# Designing a minibinder against a helical site on fumarate hydratase

This site on fumarate hydratase posed a problem of mixed chemistry. Aliphatic side chains and a tryptophan lay along its helices, with charged and amide groups close by and a nonpolar loop at the N-terminus. A binder had to cover the greasy patches without stranding their polar neighbours.

Target sequence: MKFSESEIQPLWDEVARIIGDGVIQMRHRGEPLSADALIGYLDEQLACATGVQRRIMLGAAINMLKADRRC

Starting binder, 90 residues: EESIKKLKKMLKALDGGSPIRFFKAALAFVLFIVEMTHDEEVHDNAKEYWEFAFEELMEVASPKEKKELEKLAEKGDKEIEEIIEEKKSQ

Here is the predicted structure of the unmutated complex.
């Protein structure tokens, strides 16, 4: 299945925002900035999230960070 | 300023979007991830996320949307496996 840029770009933008927010939170908490720390923080957010849209986007961000960690 | 206007448009579309639109977006993301690497654990995690997205959206979908989600899931499963197999042969 081929996707247009307009279908994909909103997903990428929201994933970037979620990860960026996590980075800011790591700095506020005084925690080291690492993929593992970000994943842990986002897992916490997912566990508490109630909106389907937010849960889907948090899952996408977590999956991307796990992929980057392995590379 | 243009970036802010674009973001507001996207958020409006996401807020009013159907489960179908979100599932297609999730598929696009998963296909991108599995194409990035040969790592089998990454591929397994991506498939796990795909199944998670399906279950989440089925919880809120109408009966008509559920039928379409099931069709998309079947097509997505095939596309994901095709890319994973291609990466194994590289």
């Amino acid at each position: 299945m081929k996707f247009s840029e307009s279908e994909i770009q909103p997903l990428w933008d929201e994933v970037a925002r979620i990860i960026g927010d996590g980075v800011i939170q790591m700095r506020h908490r005084g925690e080291p900035l690492s993929a593992d720390a970000l994943i842990g923080y986002l897992d916490e957010q997912l566990a508490c999230a109630t909106g389907v849209q937010r849960r889907i986007m948090l899952g996408a961000a977590i999956n991307m960070l796990k992929a980057d960690r392995r590379c | 300023e243009e970036s802010i206007k674009k973001l507001k448009k996207m958020l409006k579309a996401l807020d009013g979007g159907s489960p179908i639109r979100f599932f297609k977006a999730a598929l696009a993301f998963v296909l991108f991830i599995v194409e990035m690497t040969h790592d089998e654990e990454v591929h397994d995690n991506a498939k796990e996320y795909w199944e998670f997205a399906f279950e989440e959206l089925m919880e809120v979908a109408s009966p008509k949307e559920k039928k379409e989600l099931e069709k998309l899931a079947e097509k997505g499963d095939k596309e994901i496996e095709e890319i994973i197999e291609e990466k194994k042969s590289q």

All structures and binding outcomes described here were computed, not measured. A script chose the edits, and each round was built on and compared with the working design, the best one up to that point.

## Helix 2 and the target's nonpolar face

Round 1 tried F29W, where the binder's phenylalanine had packed against target L11, W12, A60, N63 and M64. Computed binding stayed about level, and the edit was not kept. The model could not place this variant with confidence, so its contacts offered no explanation.

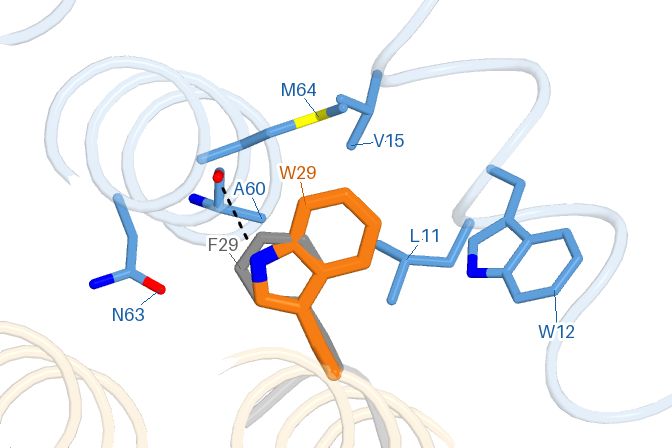
F29W near target L11, W12, A60, N63 and M64, with the old side chain in gray, the new one in orange and target residues in blue. Only one of the repeated predictions is pictured each time, with dashes for its possible hydrogen bonds; the discussion ignores those that don't recur across predictions.

Round 2 made F22M at a position that had touched target Q53. The edit was predicted to be helpful and entered the working design. Methionine reached V52 as well as Q53, while the pose shifted and binder F29 left target L11. A flexible chain may have fitted this surface more easily than a rigid ring.

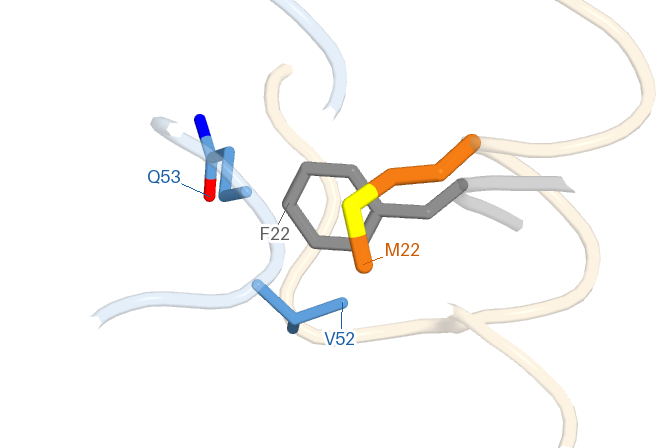
F22M beside target V52 and Q53.

## The central helix and N-terminal loop of the target

Round 3 paired K24Y with Y49T. Binder K24 had rested on target F3, while Y49 had covered G59, A60 and N63 and hydrogen-bonded to the backbone of I56. The variant was far less likely to bind, by the model, and was discarded. No reliable pose emerged. Threonine probably lacked the reach to replace tyrosine, although K24Y could have contributed.

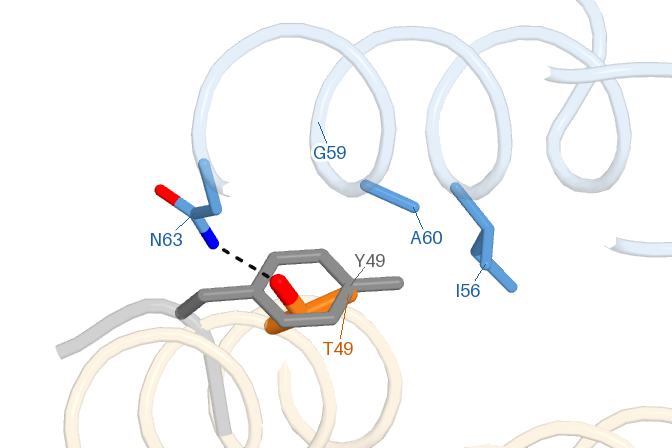
Y49T with target I56, G59, A60 and N63.

Round 4 introduced G76M in binder helix 4, where glycine had no lasting target contact. Predicted binding hardly moved, and glycine stayed. The methionine found no steady partner either, and binder E79 stopped packing on target M1.

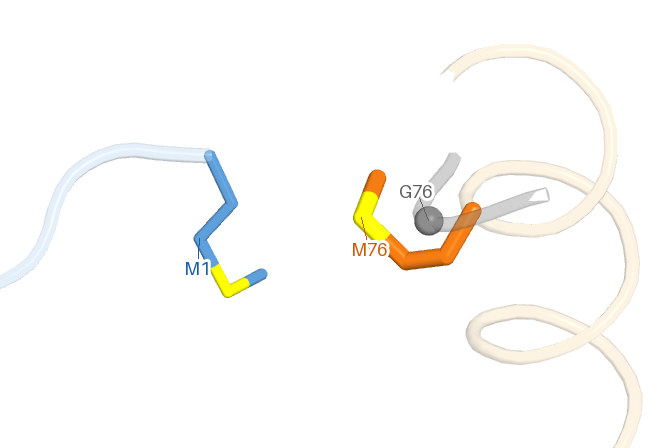
G76M near target M1.

## Both ends of the contact along helix 2

Round 5 tested F29M, with the ring then lying against target W12, A60, N63 and M64. Computed binding went up, and the edit was carried forward. Methionine touched L11, W12, M57 and A60, and binder I33 picked up N63. An unbranched chain seemed to settle among these nonpolar residues better than the ring had.

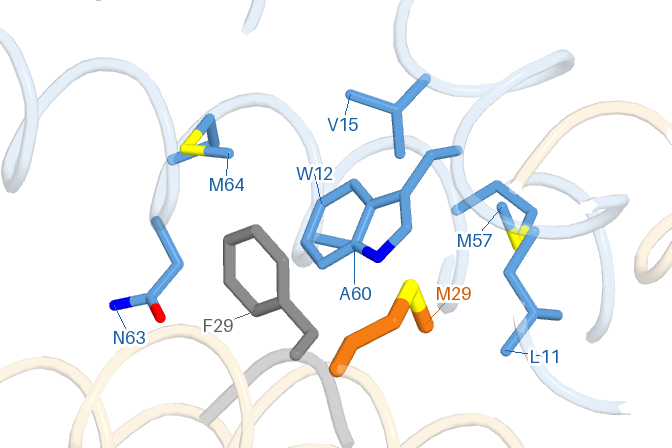
F29M among target L11, W12, M57, A60, N63 and M64.

Round 6 combined K8A and L27V. Binder K8 had no steady contact, whereas L27 had packed on target M1 and F3. The pair was predicted to destabilize the complex and was dropped. Valine kept F3 but lost M1; elsewhere, binder M29 gained target V15 and binder D39 left target R70. The shorter reach at 27 was a plausible cause, though it was not tested alone.

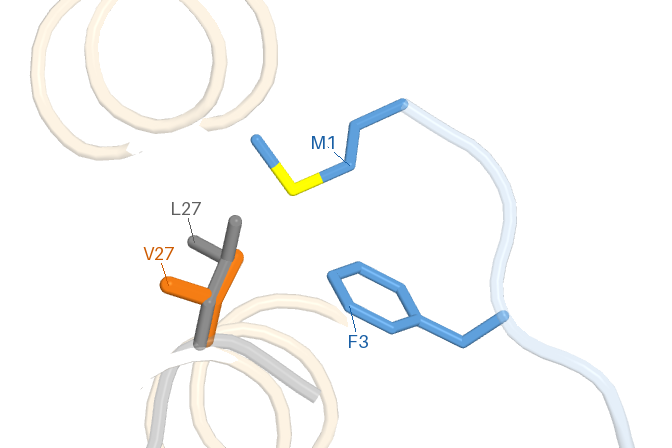
L27V beside target M1 and F3.

Round 7 brought together L14K, at a position without steady target contact, and F32V, whose ring had touched target W12 and M64. The pair was predicted to be harmless but offered no gain, so neither was retained. K14 stayed off the target, and V32 kept only W12. Binder M36 took up M64, perhaps compensating for the missing ring.

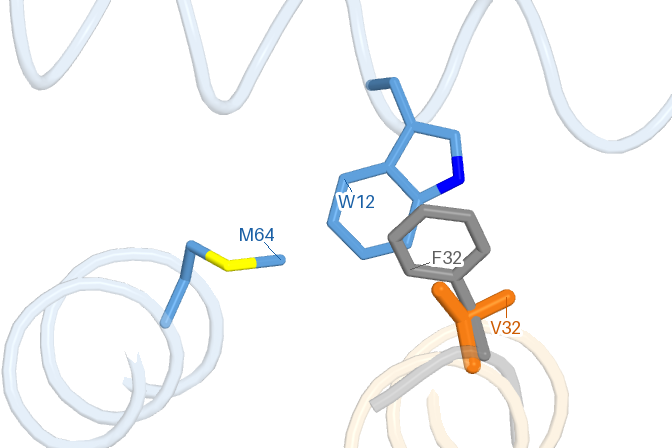
F32V with target W12 and M64.

## Helix 3 along the target's central helix

Round 8 tried K9L and Y49N. Binder K9 had made no steady contact, while Y49 still spanned target G59, A60 and N63 and bonded to the I56 backbone. Computed binding fell sharply, and both edits were rejected. The pose was too uncertain to interpret. As in round 3, a small polar residue had replaced Y49, which suggested that the tyrosine mattered, although each round included another edit.

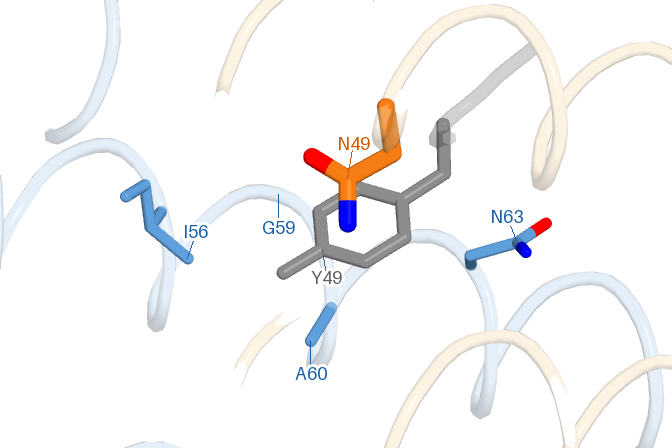
Y49N with target I56, G59, A60 and N63.

Round 9 made N45L and F52W. Binder N45 had only grazed target N63 and K66, and F52 had packed on L46 and R55. The result was a better predicted binder and became the working design. L45 lay against K66 and A67, with a backbone hydrogen bond to N63. W52 kept L46 and exchanged R55 for I56 and G59. Leucine probably suited the lysine's hydrocarbon stem, and the broad indole the flat surface at glycine, but the credit could not be divided.

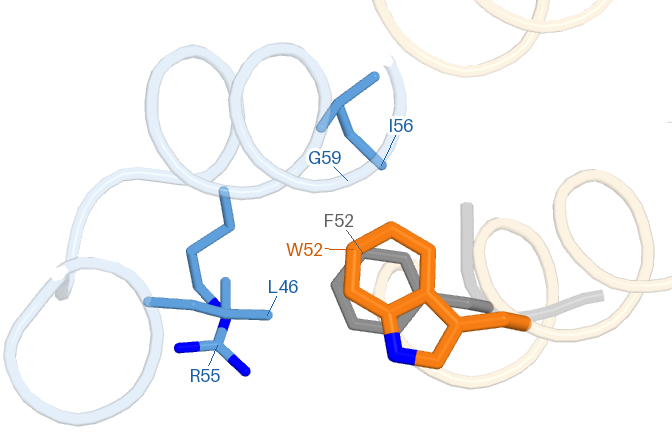
F52W among target L46, R55, I56 and G59.

## Around target W12

Round 10 tested F32N, where phenylalanine was now packing on target I8 and W12. The edit was predicted to stabilize the complex and was adopted. Asparagine hydrogen-bonded to W12, while the salt bridge from binder E41 to target R70 disappeared. Tryptophan offers a hydrogen-bond donor as well as a nonpolar face, and supplying a partner may explain a gain not seen with valine in round 7.

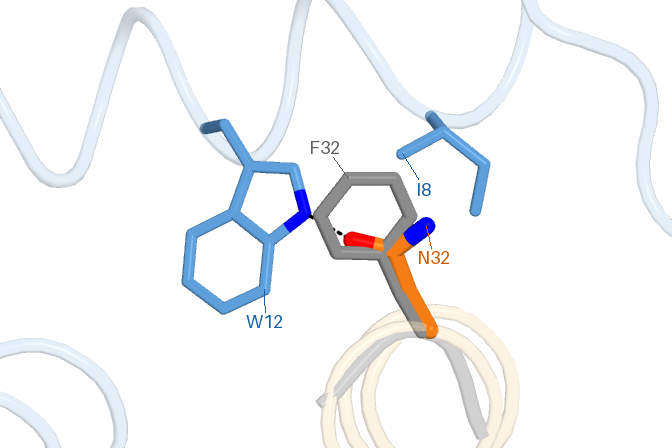
F32N beside target I8 and W12.

Round 11 made M29Y, replacing the methionine that touched target L11, W12, M57 and A60. By the model, this design was less likely to bind, so M29 remained. Tyrosine formed hydrogen bonds to N63 and the M64 backbone, and the E41 salt bridge returned. However, the ring gave up L11 and M57, and binder N32 lost its bond to W12. The new polar contacts apparently did not repay those losses.

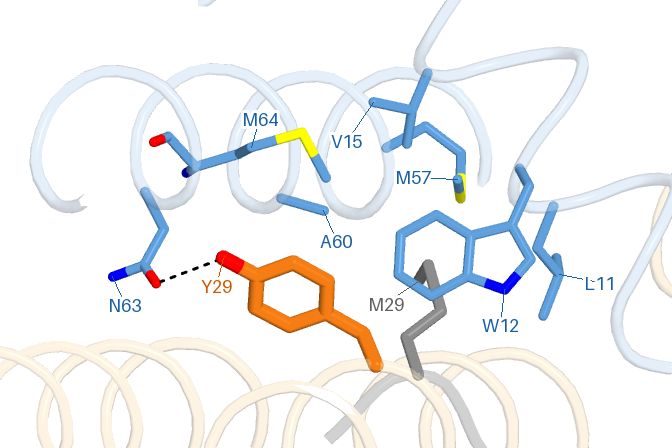
M29Y among target L11, W12, M57, A60, N63 and M64.

## Helix 1 and the interface residues of helices 2 and 3

Round 12 tried L11M on the binder, at a leucine with no steady target contact. Computed binding was essentially unchanged, and the edit was set aside. Methionine likewise stayed clear of the target.

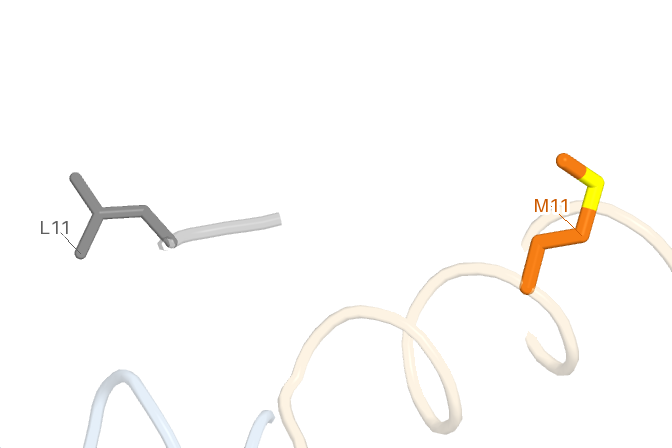
L11M, with the old binder laid onto the new pose and no target residue close enough to draw.

Round 13 made Y49F, removing the hydroxyl from the residue that bonded to the target's I56 backbone and covered G59, A60 and N63. The edit was predicted to be harmful and was not kept. The ring's packing survived, but the I56 bond vanished, as did the backbone bond between binder L45 and target N63. This single edit implied that the hydroxyl contributed something the ring alone could not.

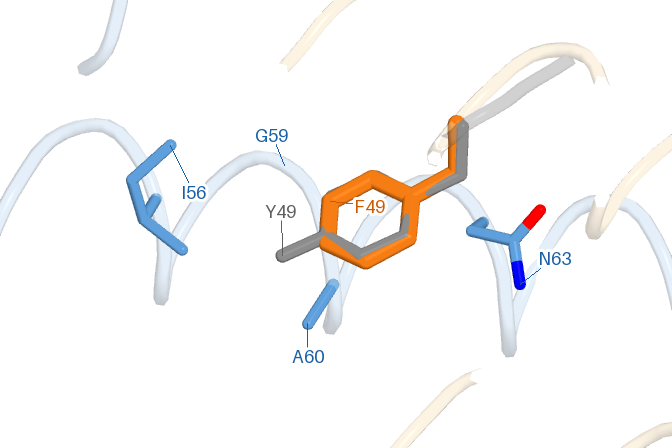
Y49F with target I56, G59, A60 and N63.

Round 14 combined L11M with K24I. Binder L11 still lacked a steady contact, and K24 only brushed target F3. Computed binding rose, and both edits joined the working design. I24 packed on F3, while M11 made no lasting contact. Because L11M alone had been neutral on the same design, K24I was the likely source, presumably by giving the target's ring a more hydrophobic partner.

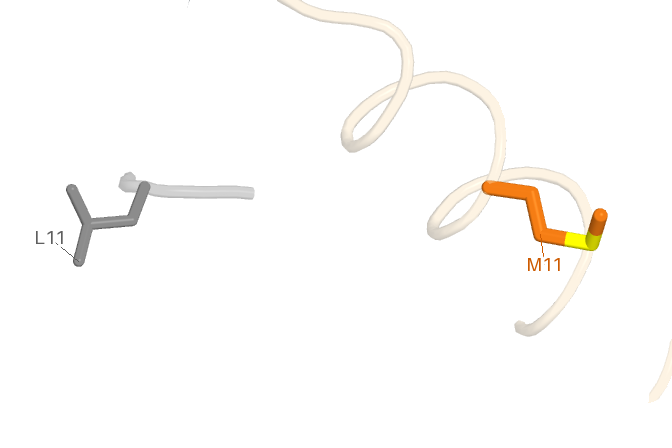
L11M, with the old binder laid onto the new pose and no target residue within drawing range.

Round 15 tested L14V at another helix 1 position with no steady hold on the target. The variant was about as likely to bind, by the model, and leucine was retained. Valine added no contact.

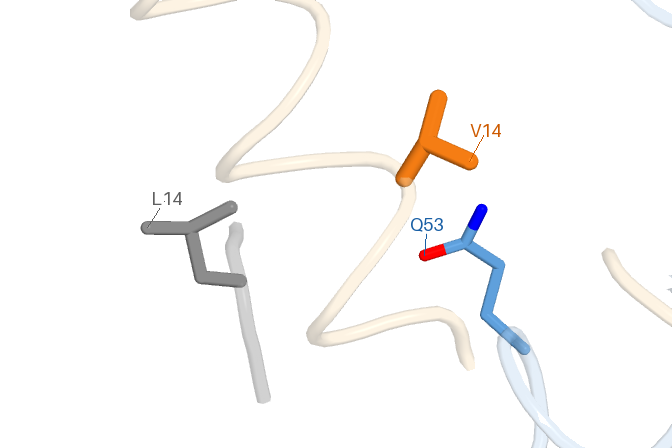
L14V near target Q53, with the old binder laid onto the new pose.

## Around target M1 and F3

Round 16 paired M10L and L27Y. Binder M10 by then had no steady contact, and L27 packed on target M1 and F3. This was a poorer predicted binder and was discarded. L10 stayed off the target and Y27 kept both partners, but binder K75 and E79 no longer packed on M1. The larger ring may have crowded them out, though M10L could not be excluded.

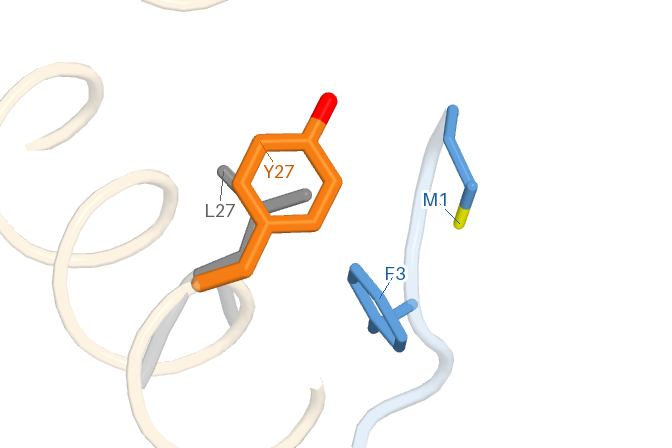
L27Y beside target M1 and F3.

Round 17 made L72F, where the binder's leucine had only skimmed target M1. Predicted binding held steady, and the edit was not taken up. Phenylalanine packed on M1 and binder V60 regained target V52, but these extra contacts brought no evident benefit.

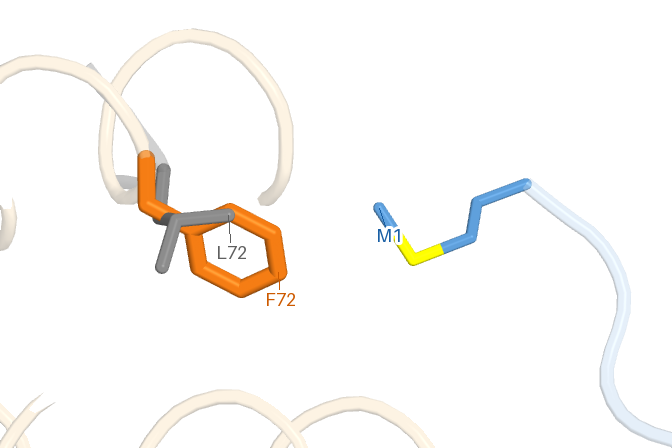
L72F beside target M1.

## What this target wants from a binder

The best design was the one from round 14, carrying L11M, F22M, K24I, F29M, F32N, N45L and F52W. It was a far better predicted binder than the start, with a confidently modelled interface.

Final sequence: EESIKKLKKMMKALDGGSPIRMFIAALAMVLNIVEMTHDEEVHDLAKEYWEWAFEELMEVASPKEKKELEKLAEKGDKEIEEIIEEKKSQ

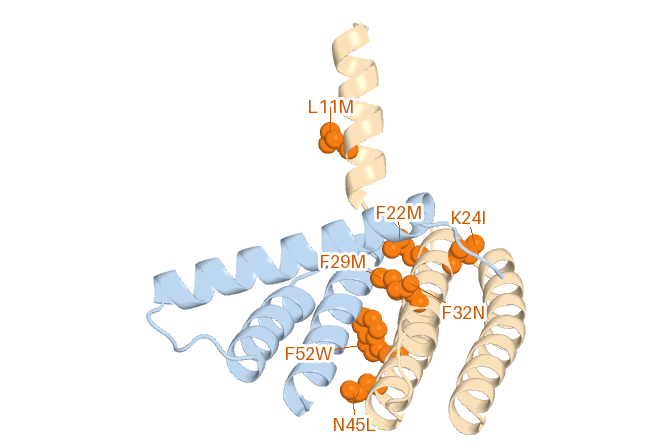
The final complex, with the target in pale blue, the binder in pale orange and side chains that differ from the start as orange spheres.

Binder helices 2 and 3 carried most of the interface. The predictions favored flexible methionines at 22, against target V52, Q53, I56 and M57, and at 29, against L11, W12, M57 and A60. They favored a small hydrogen-bonding side chain at 32 for target W12, and tyrosine at 49, with its ring over G59 and A60 and its hydroxyl available to the I56 backbone. Leucine at 45 and tryptophan at 52 were favored as a pair. At the target's N-terminal loop, aliphatic I24 and L27 were preferred, on evidence from paired edits.

The predictions argued against replacing Y49, returning to an aromatic ring at 29 and, less certainly, shrinking or enlarging L27. Edits confined to helix 1 or helix 4 brought no computed gain, and the salt bridges to target R70 appeared dispensable.